# Minibinder contacts on an ArpU family transcriptional regulator

The site on this ArpU family transcriptional regulator from Pediococcus mixes lysines and arginines with leucine, methionine and aromatic side chains. A binder must accommodate that positive charge and cover the nonpolar surface without burying polar groups unpaired. All structures and binding effects here are computed, and no binder has been made or tested.

Target sequence: MLQVNEKQTAQNTKALLKMYPRYKRIASRKFQDKLTTNALRQVRAIDESLKQLNELDAFILKNRFINGFKFNDVAKHVGLGTSRFSDYQKRALLEFAEVYTLDNLISLAGV

Starting binder sequence: PLTPDEEEDEEQYQAFLKTPAGKAYMKLKKKVMAAARAKGSPEAEEEAQKALQDLLNELLLESNQ

Folding the sequences together gives this model.
């Protein structure tokens, strides 16, 4: 029986979301090629995945990774201490990985 | 002191640096930052740091896949 490696899955999602600003810059270029086409696909897939999350999960991911607000600032805004906010952010990253369809973000724990 | 988020990022970064891709990244980073510093412009250093961060994020995403 295969288990989800939650730590790795959350890190995969974080790495993807940190690329969103770069994908947005590439997608806005006047020059149209395979890079701009792929960047547009990524932007759209990320935007659609965020729409499928509950309000809190989407808020956390948008502000932390799309808008670039700092960890402690978002934690304070939602009224959570750093440890509890970290748990909520991890849950949001895992929920994103389940709805994102362009690539597999889910890592499995080996036996 | 680091947040839990920063601690996890640092762990991932240090593990990455031990891989062949991580070693290649560090070699490139040293060259890029040396060239940026030689220009004597804070803007050149900042642009170089941003480009290196984008590359790091891309390499981390690839190594996780």
């Amino acid at each position: 029986m295969l288990q989800v490696n939650e730590k790795q899955t959350a890190q995969n999602t974080k790495a993807l979301l940190k690329m969103y600003p770069r994908y947005k810059r590439i997608a806005s270029r006047k020059f149209q090629d395979k890079l701009t086409t792929n960047a547009l696909r990524q932007v759209r897939a990320i935007d659609e995945s965020l729409k499928q999350l509950n309000e809190l999960d989407a808020f956390i991911l948008k502000n932390r990774f799309i808008n670039g607000f700092k960890f402690n600032d978002v934690a304070k805004h939602v009224g959570l201490g750093t440890s509890r906010f970290s748990d909520y952010q991890k849950r949001a990253l895992l929920e994103f990985a389940e709805v994102y369809t362009l690539d597999n973000l889910i890592s499995l724990a080996g036996v | 002191p680091l947040t839990p988020d920063e601690e996890e990022d640092e762990e991932q970064y240090q593990a990455f640096l031990k891989t062949p891709a991580g070693k290649a990244y560090m070699k490139l980073k040293k060259k890029v930052m040396a060239a940026a510093r030689a220009k004597g412009s804070p803007e050149a250093e900042e642009e170089a740091q941003k480009a290196l961060q984008d590359l790091l994020n891309e390499l981390l995403l690839e190594s996780n896949q």

The 65-residue binder meets the target mainly through helices 1 and 3. Each variant is built on and compared with the template, the best design so far. Residues belong to the binder unless marked as the target's.

## Helix 1 and the chain ends

The first variant is D5S + Q12L + N64Y. In helix 1, D5 forms salt bridges with target K14 and R64, packs on target F71 and hydrogen-bonds to target Q89, while Q12 rests on target Q11. In helix 3, N64 hydrogen-bonds to target N12. Predicted affinity turns out far lower, and no reliable complex emerges. Losing the D5 charge is a plausible cause, though the mutations cannot be separated.

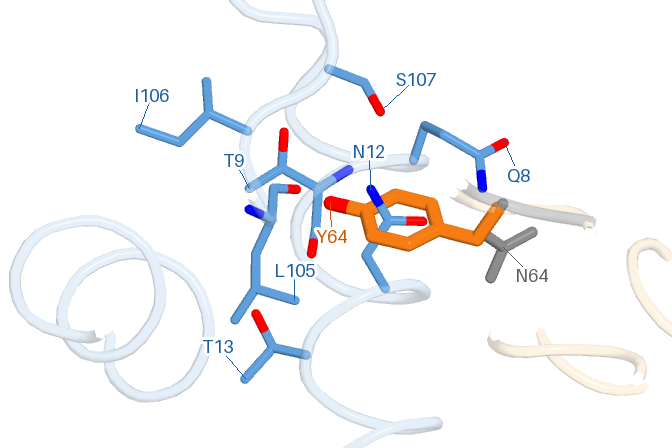
N64Y on the template's pose near target Q8, N12 and S107, with the old side chain gray, the new one orange and target residues blue. The close-ups each come from a single predicted structure, whose polar contacts are dashed; the text counts only contacts that most of the models share.

T3L + D5Y + D54W replaces T3, a loop residue against target F71, along with D5 and the helix 3 residue D54, which touches target R22 and pairs with target R25. Modelled association is strongly disfavored relative to the template, and the binder's placement is uncertain. Bulky neutral rings probably substitute poorly for carboxylates among these basic residues.

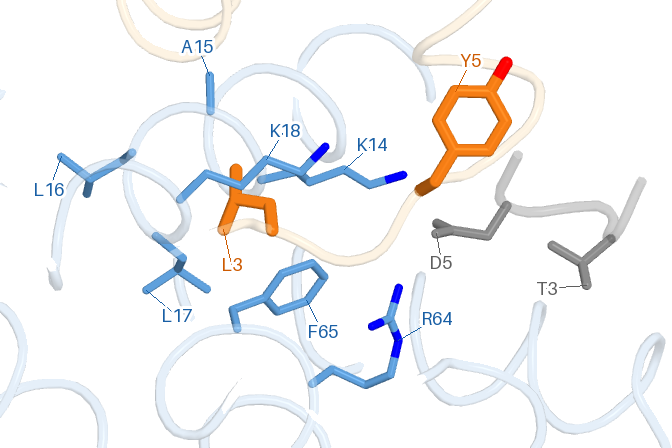
D5Y and T3L on the template's pose, with target K14, K18 and R64.

E8W + D9S + Q12R alters helix 1 alone. E8 grazes target Q11, Q12 packs on it, and D9 pairs with target K14 and K18. With these mutations, contact is expected to weaken, and no dependable pose is found. Removing acids while adding arginine may make the helix a poorer match for the target's lysines.

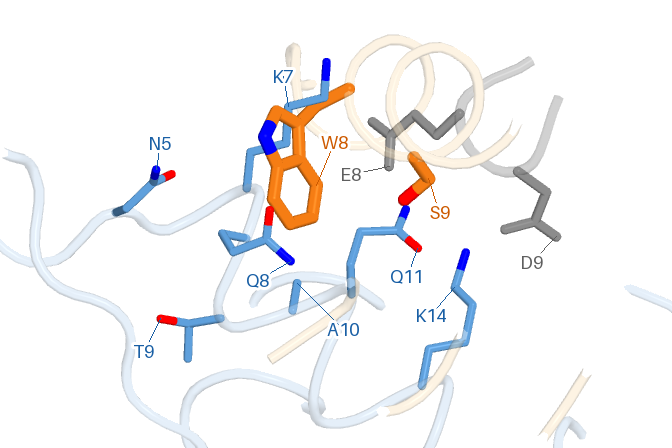
D9S and E8W on the template's pose, near target K7, Q11 and K14.

## The middle of helix 3

D54E lengthens the acid beside target R22 and R25 by a methylene. Evaluation suggests essentially unchanged binding, so the template stays. E54 forms salt bridges with both arginines, but an added ion pair may gain little when it must compete with water.

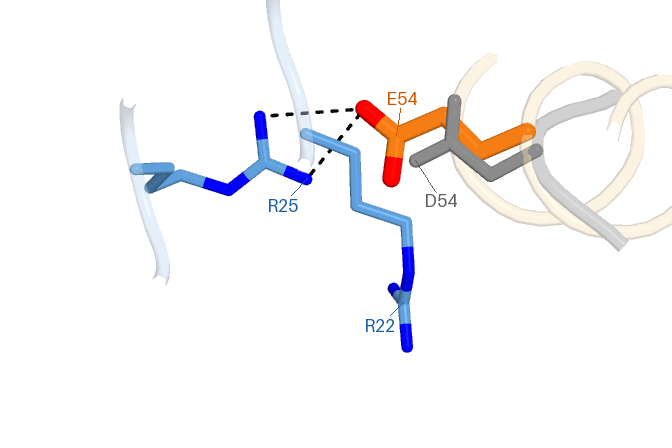
D54E with target R22 and R25.

E8F + Q12H + D54R changes the residues beside target Q11 and reverses the charge facing target R25. Computed affinity comes out much lower, with no trustworthy pose. Repulsion from the target's arginines could contribute in this template, as could the new rings on helix 1.

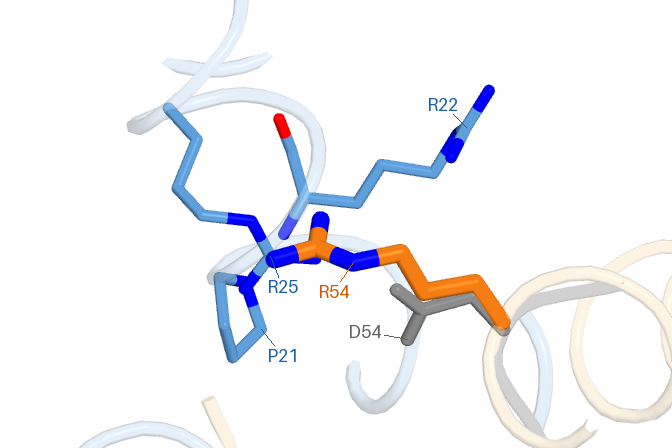
D54R on the template's pose, beside target R22 and R25.

K50Y + D54E + N57Y changes successive turns of helix 3. K50 has no steady contact, D54 faces target R22 and R25, and N57 lies on target K18 and M19. Predicted association is strongly favored, and this variant becomes the template.

The pose shifts. Y50 packs on target R22, Y23, I26 and L35 and hydrogen-bonds to target N38. E54 now touches target M19 and hydrogen-bonds to target Y23 and N38. Y57 covers target A15, L16, M19 and L105 and hydrogen-bonds to target D103. E46 gains salt bridges with target R25 and R29, while P4 leaves target F71 and S86, and E11 leaves target K7. Since D54E alone was neutral, the tyrosines probably matter, burying nonpolar surface while keeping polar partners, although E54 may help in the new pose.

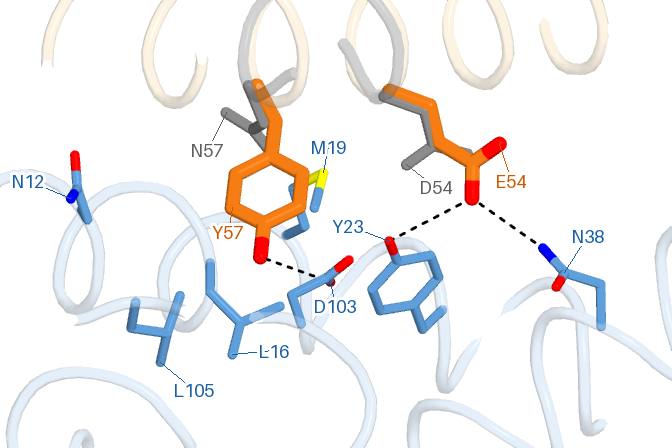
N57Y and D54E with target L16, M19, Y23, N38 and D103, the old binder overlaid on the new pose.

## The C-terminal end and positions behind the interface

N64T replaces a residue that now packs on target Q8, hydrogen-bonds to target N12 and makes a backbone hydrogen bond with target S107. Modelled contact with the target weakens. T64 keeps the target Q8 and S107 contacts and adds hydrogen bonding to the latter, but loses target N12; Q65 also reaches target N104. The contacts do not clearly explain the decline, though a β-branched side chain may suit this helix end poorly.

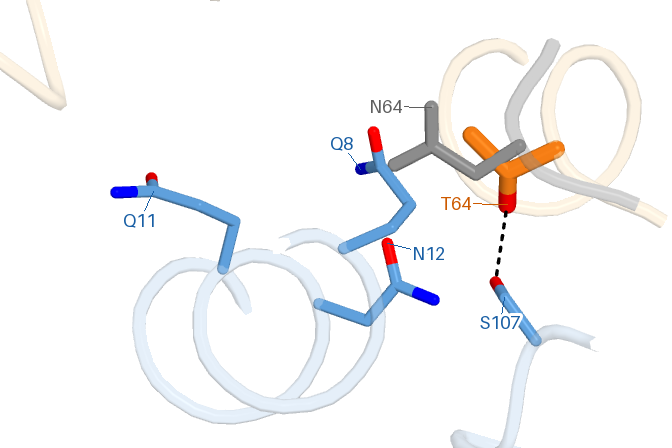
N64T with target Q8, N12 and S107.

In Q12L + L61Y + Q65M, Q12 starts out hydrogen-bonded to target Q11, L61 sits against target N12 and D103, and terminal Q65 has no steady partner. The calculation suggests far poorer binding and yields no convincing complex. Tyrosine may be too large at 61, and leucine cannot supply the hydrogen bond at 12.

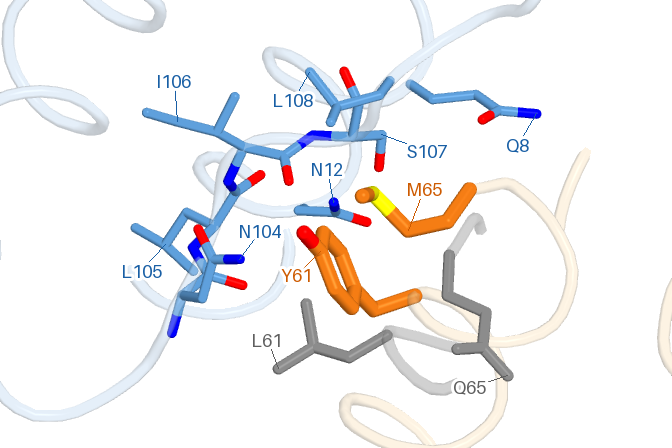
L61Y and Q65M on the template's pose, near target N12, N104 and L105.

Y25F + K29R + E54D combines conservative changes at helix 2 positions lacking steady target contacts with a shortening of E54, which reaches target M19, Y23 and N38. Predicted affinity turns out lower. Positions 25 and 29 stay off the target, and D54 retains only the hydrogen bond to target Y23. Y57 also leaves target M19, although Y50 gains it. Shorter reach may be responsible, but effects within the binder's fold remain possible.

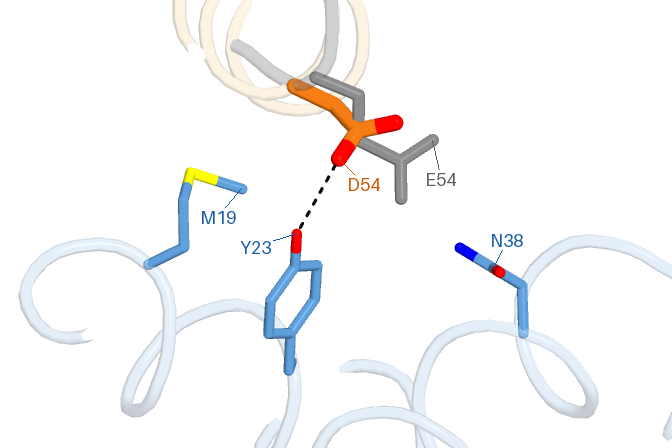
E54D with target M19, Y23 and N38.

L52V trims a helix 3 residue with no steady target contact. Computed association is favored over the template, and the mutation is carried forward. V52 also stays clear of the target, but L60 now packs on target Q11 and N64 hydrogen-bonds to it. The effect appears indirect, perhaps through altered packing of the binder's helices.

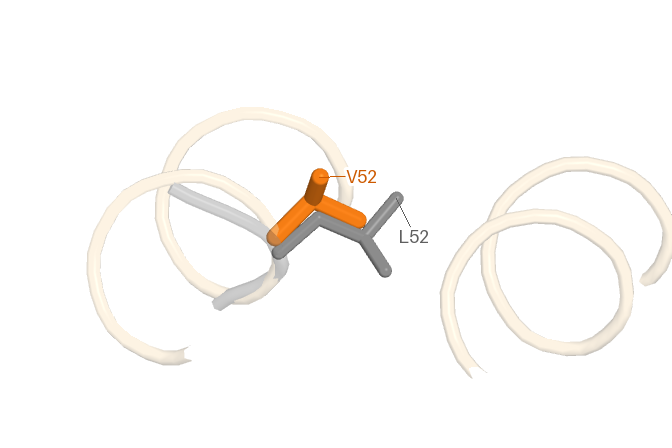
L52V, with no target residue close enough to be drawn.

## The contact face of helix 3

Y57Q removes the ring that lies on target A15, L16, M19 and L105 and hydrogen-bonds to target D103. Contact is expected to weaken greatly, and the binder loses its well-defined pose. Glutamine can still hydrogen-bond, so this single mutation suggests that the pose depends on the ring's broad packing surface.

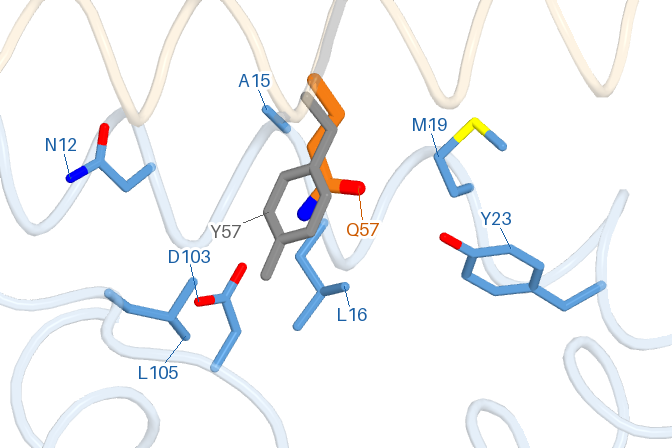
Y57Q with target A15, L16, M19, D103 and L105.

D5W + L60S + L61Y replaces the acid paired with target K14 and R64, the leucine on target Q11, and the leucine against target N12, D103 and L105. Modelling suggests much poorer binding, with no reliable placement. Disturbing both helices at once may be too costly, though no single mutation can be blamed.

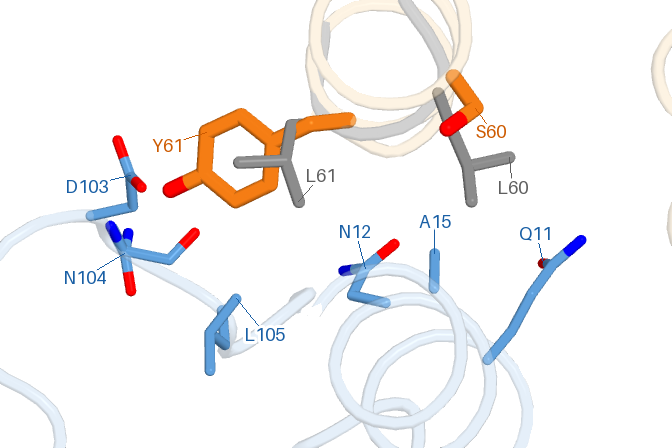
L61Y and L60S on the template's pose, near target Q11, N12, D103 and L105.

E10L + Y50M + E54D changes E10, which has no steady contact, Y50, which packs on target R22, Y23, I26 and L35, and E54, which hydrogen-bonds to target Y23 and N38. Predicted affinity falls steeply, and the complex is unresolved. Flexible methionine may fill the tyrosine's site poorly, and the shorter acid could add to the loss.

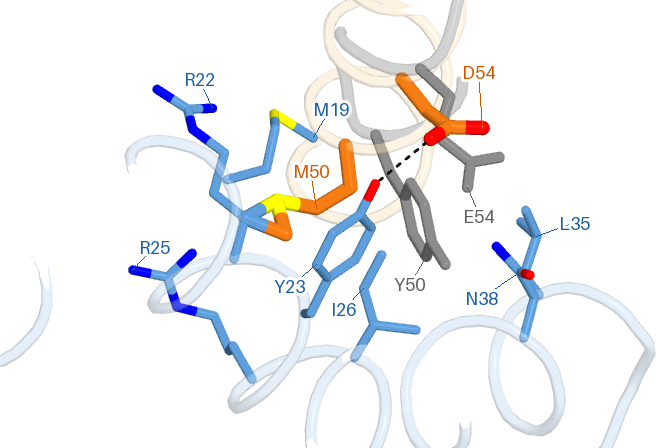
Y50M and E54D with target R22, Y23, I26, L35 and N38.

Q53D + E54K + N64A replaces residues that all make hydrogen bonds: Q53 to target R22, E54 to target Y23 and N38, and N64 to target Q11 and N12. Q53 also touches target M19. Modelled association is favored, and this variant becomes the template.

D53 forms a salt bridge with target R22, K54 packs on target M19, and A64 keeps the contact with target Q8 and the backbone bond to target S107. E47 gains packing on target R29, while Y57 leaves target L105 and L60 leaves target Q11. The new ion pair and alanine's helix preference may both help, but neither is isolated. The lost side-chain hydrogen bonds at 54 and 64 appear dispensable in this combination.

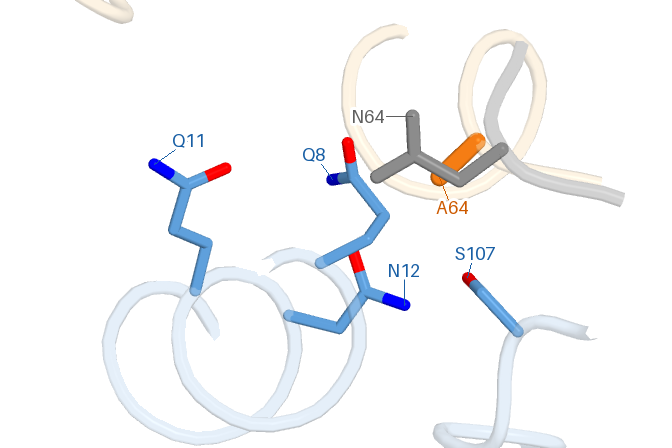
N64A with target Q8, Q11, N12 and S107.

D5Y + Y57W + L61M alters the acid at target K14 and R64, the tyrosine on target A15, L16, M19 and D103, and the leucine at target N12, D103 and L105. Predicted contact weakens sharply, leaving no credible pose. Tryptophan may not fit where tyrosine does, but the loss of D5 confounds that reading.

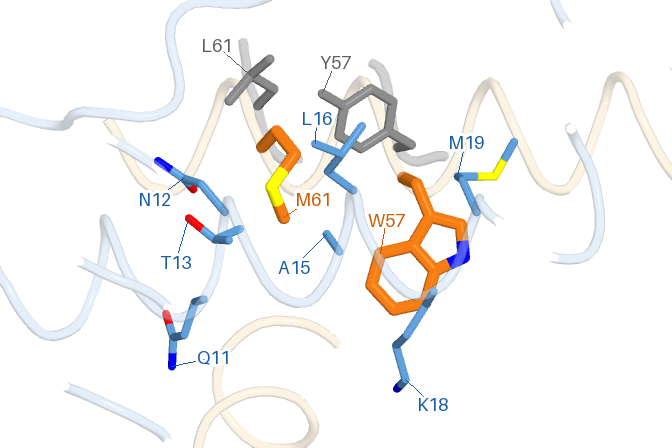
Y57W and L61M on the template's pose, near target N12, A15, L16 and M19.

E47Q + Y50I + A64E changes E47, paired with target R29 but close to the like-charged target D33, along with Y50 in its nonpolar site and A64 against target Q8 and S107. The calculation suggests far poorer binding. Q47 touches target L35 but loses the salt bridge, I50 keeps target R22 and I26 but misses target Y23 and L35, and E64 makes no steady contact. E8 also loses its pairing with target K14. Reduced coverage at 50 is a likely contributor among several.

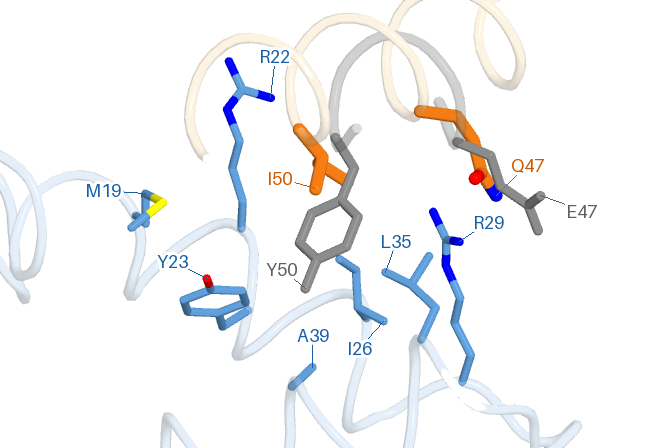
Y50I and E47Q with target R22, Y23, I26, R29 and L35.

## What the target asks of a binder

The best design carries K50Y + L52V + Q53D + D54K + N57Y + N64A. It has a confidently modelled interface and is predicted to bind far better than the start.

Final binder sequence: PLTPDEEEDEEQYQAFLKTPAGKAYMKLKKKVMAAARAKGSPEAEEEAQYAVDKLLYELLLESAQ

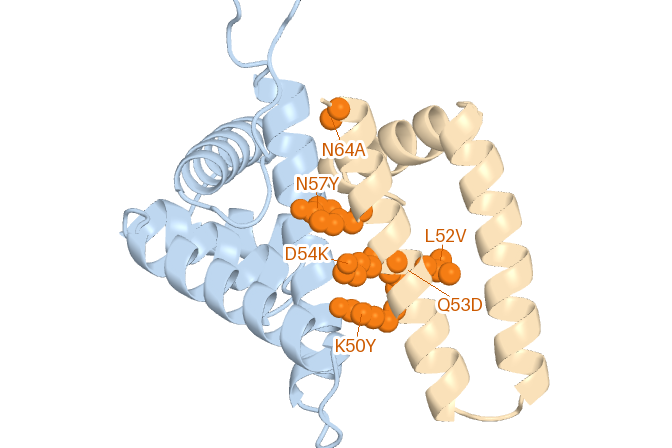
The final complex, with the target pale blue, the binder pale orange and side chains that differ from the start as orange spheres.

The predictions favor tyrosines on helix 3: Y50 against target R22, Y23, I26 and L35, and Y57 against target A15, L16, M19 and D103. Only Y57 has support from a single mutation. Acids flank them, with D5, E8 and D9 around target K14, K18 and R64, and E46, E47 and D53 meeting target R25, R29 and R22, respectively.

The modelled pose also accommodates a long side chain, glutamate or lysine, at 54, leucine at 61 and small alanine at 64, and favors valine over leucine at 52, away from the target. The predictions disfavor glutamine at 57 and threonine at 64. Replacing D5, Y50 or L61 also appears best avoided, although that evidence comes entirely from combined mutations.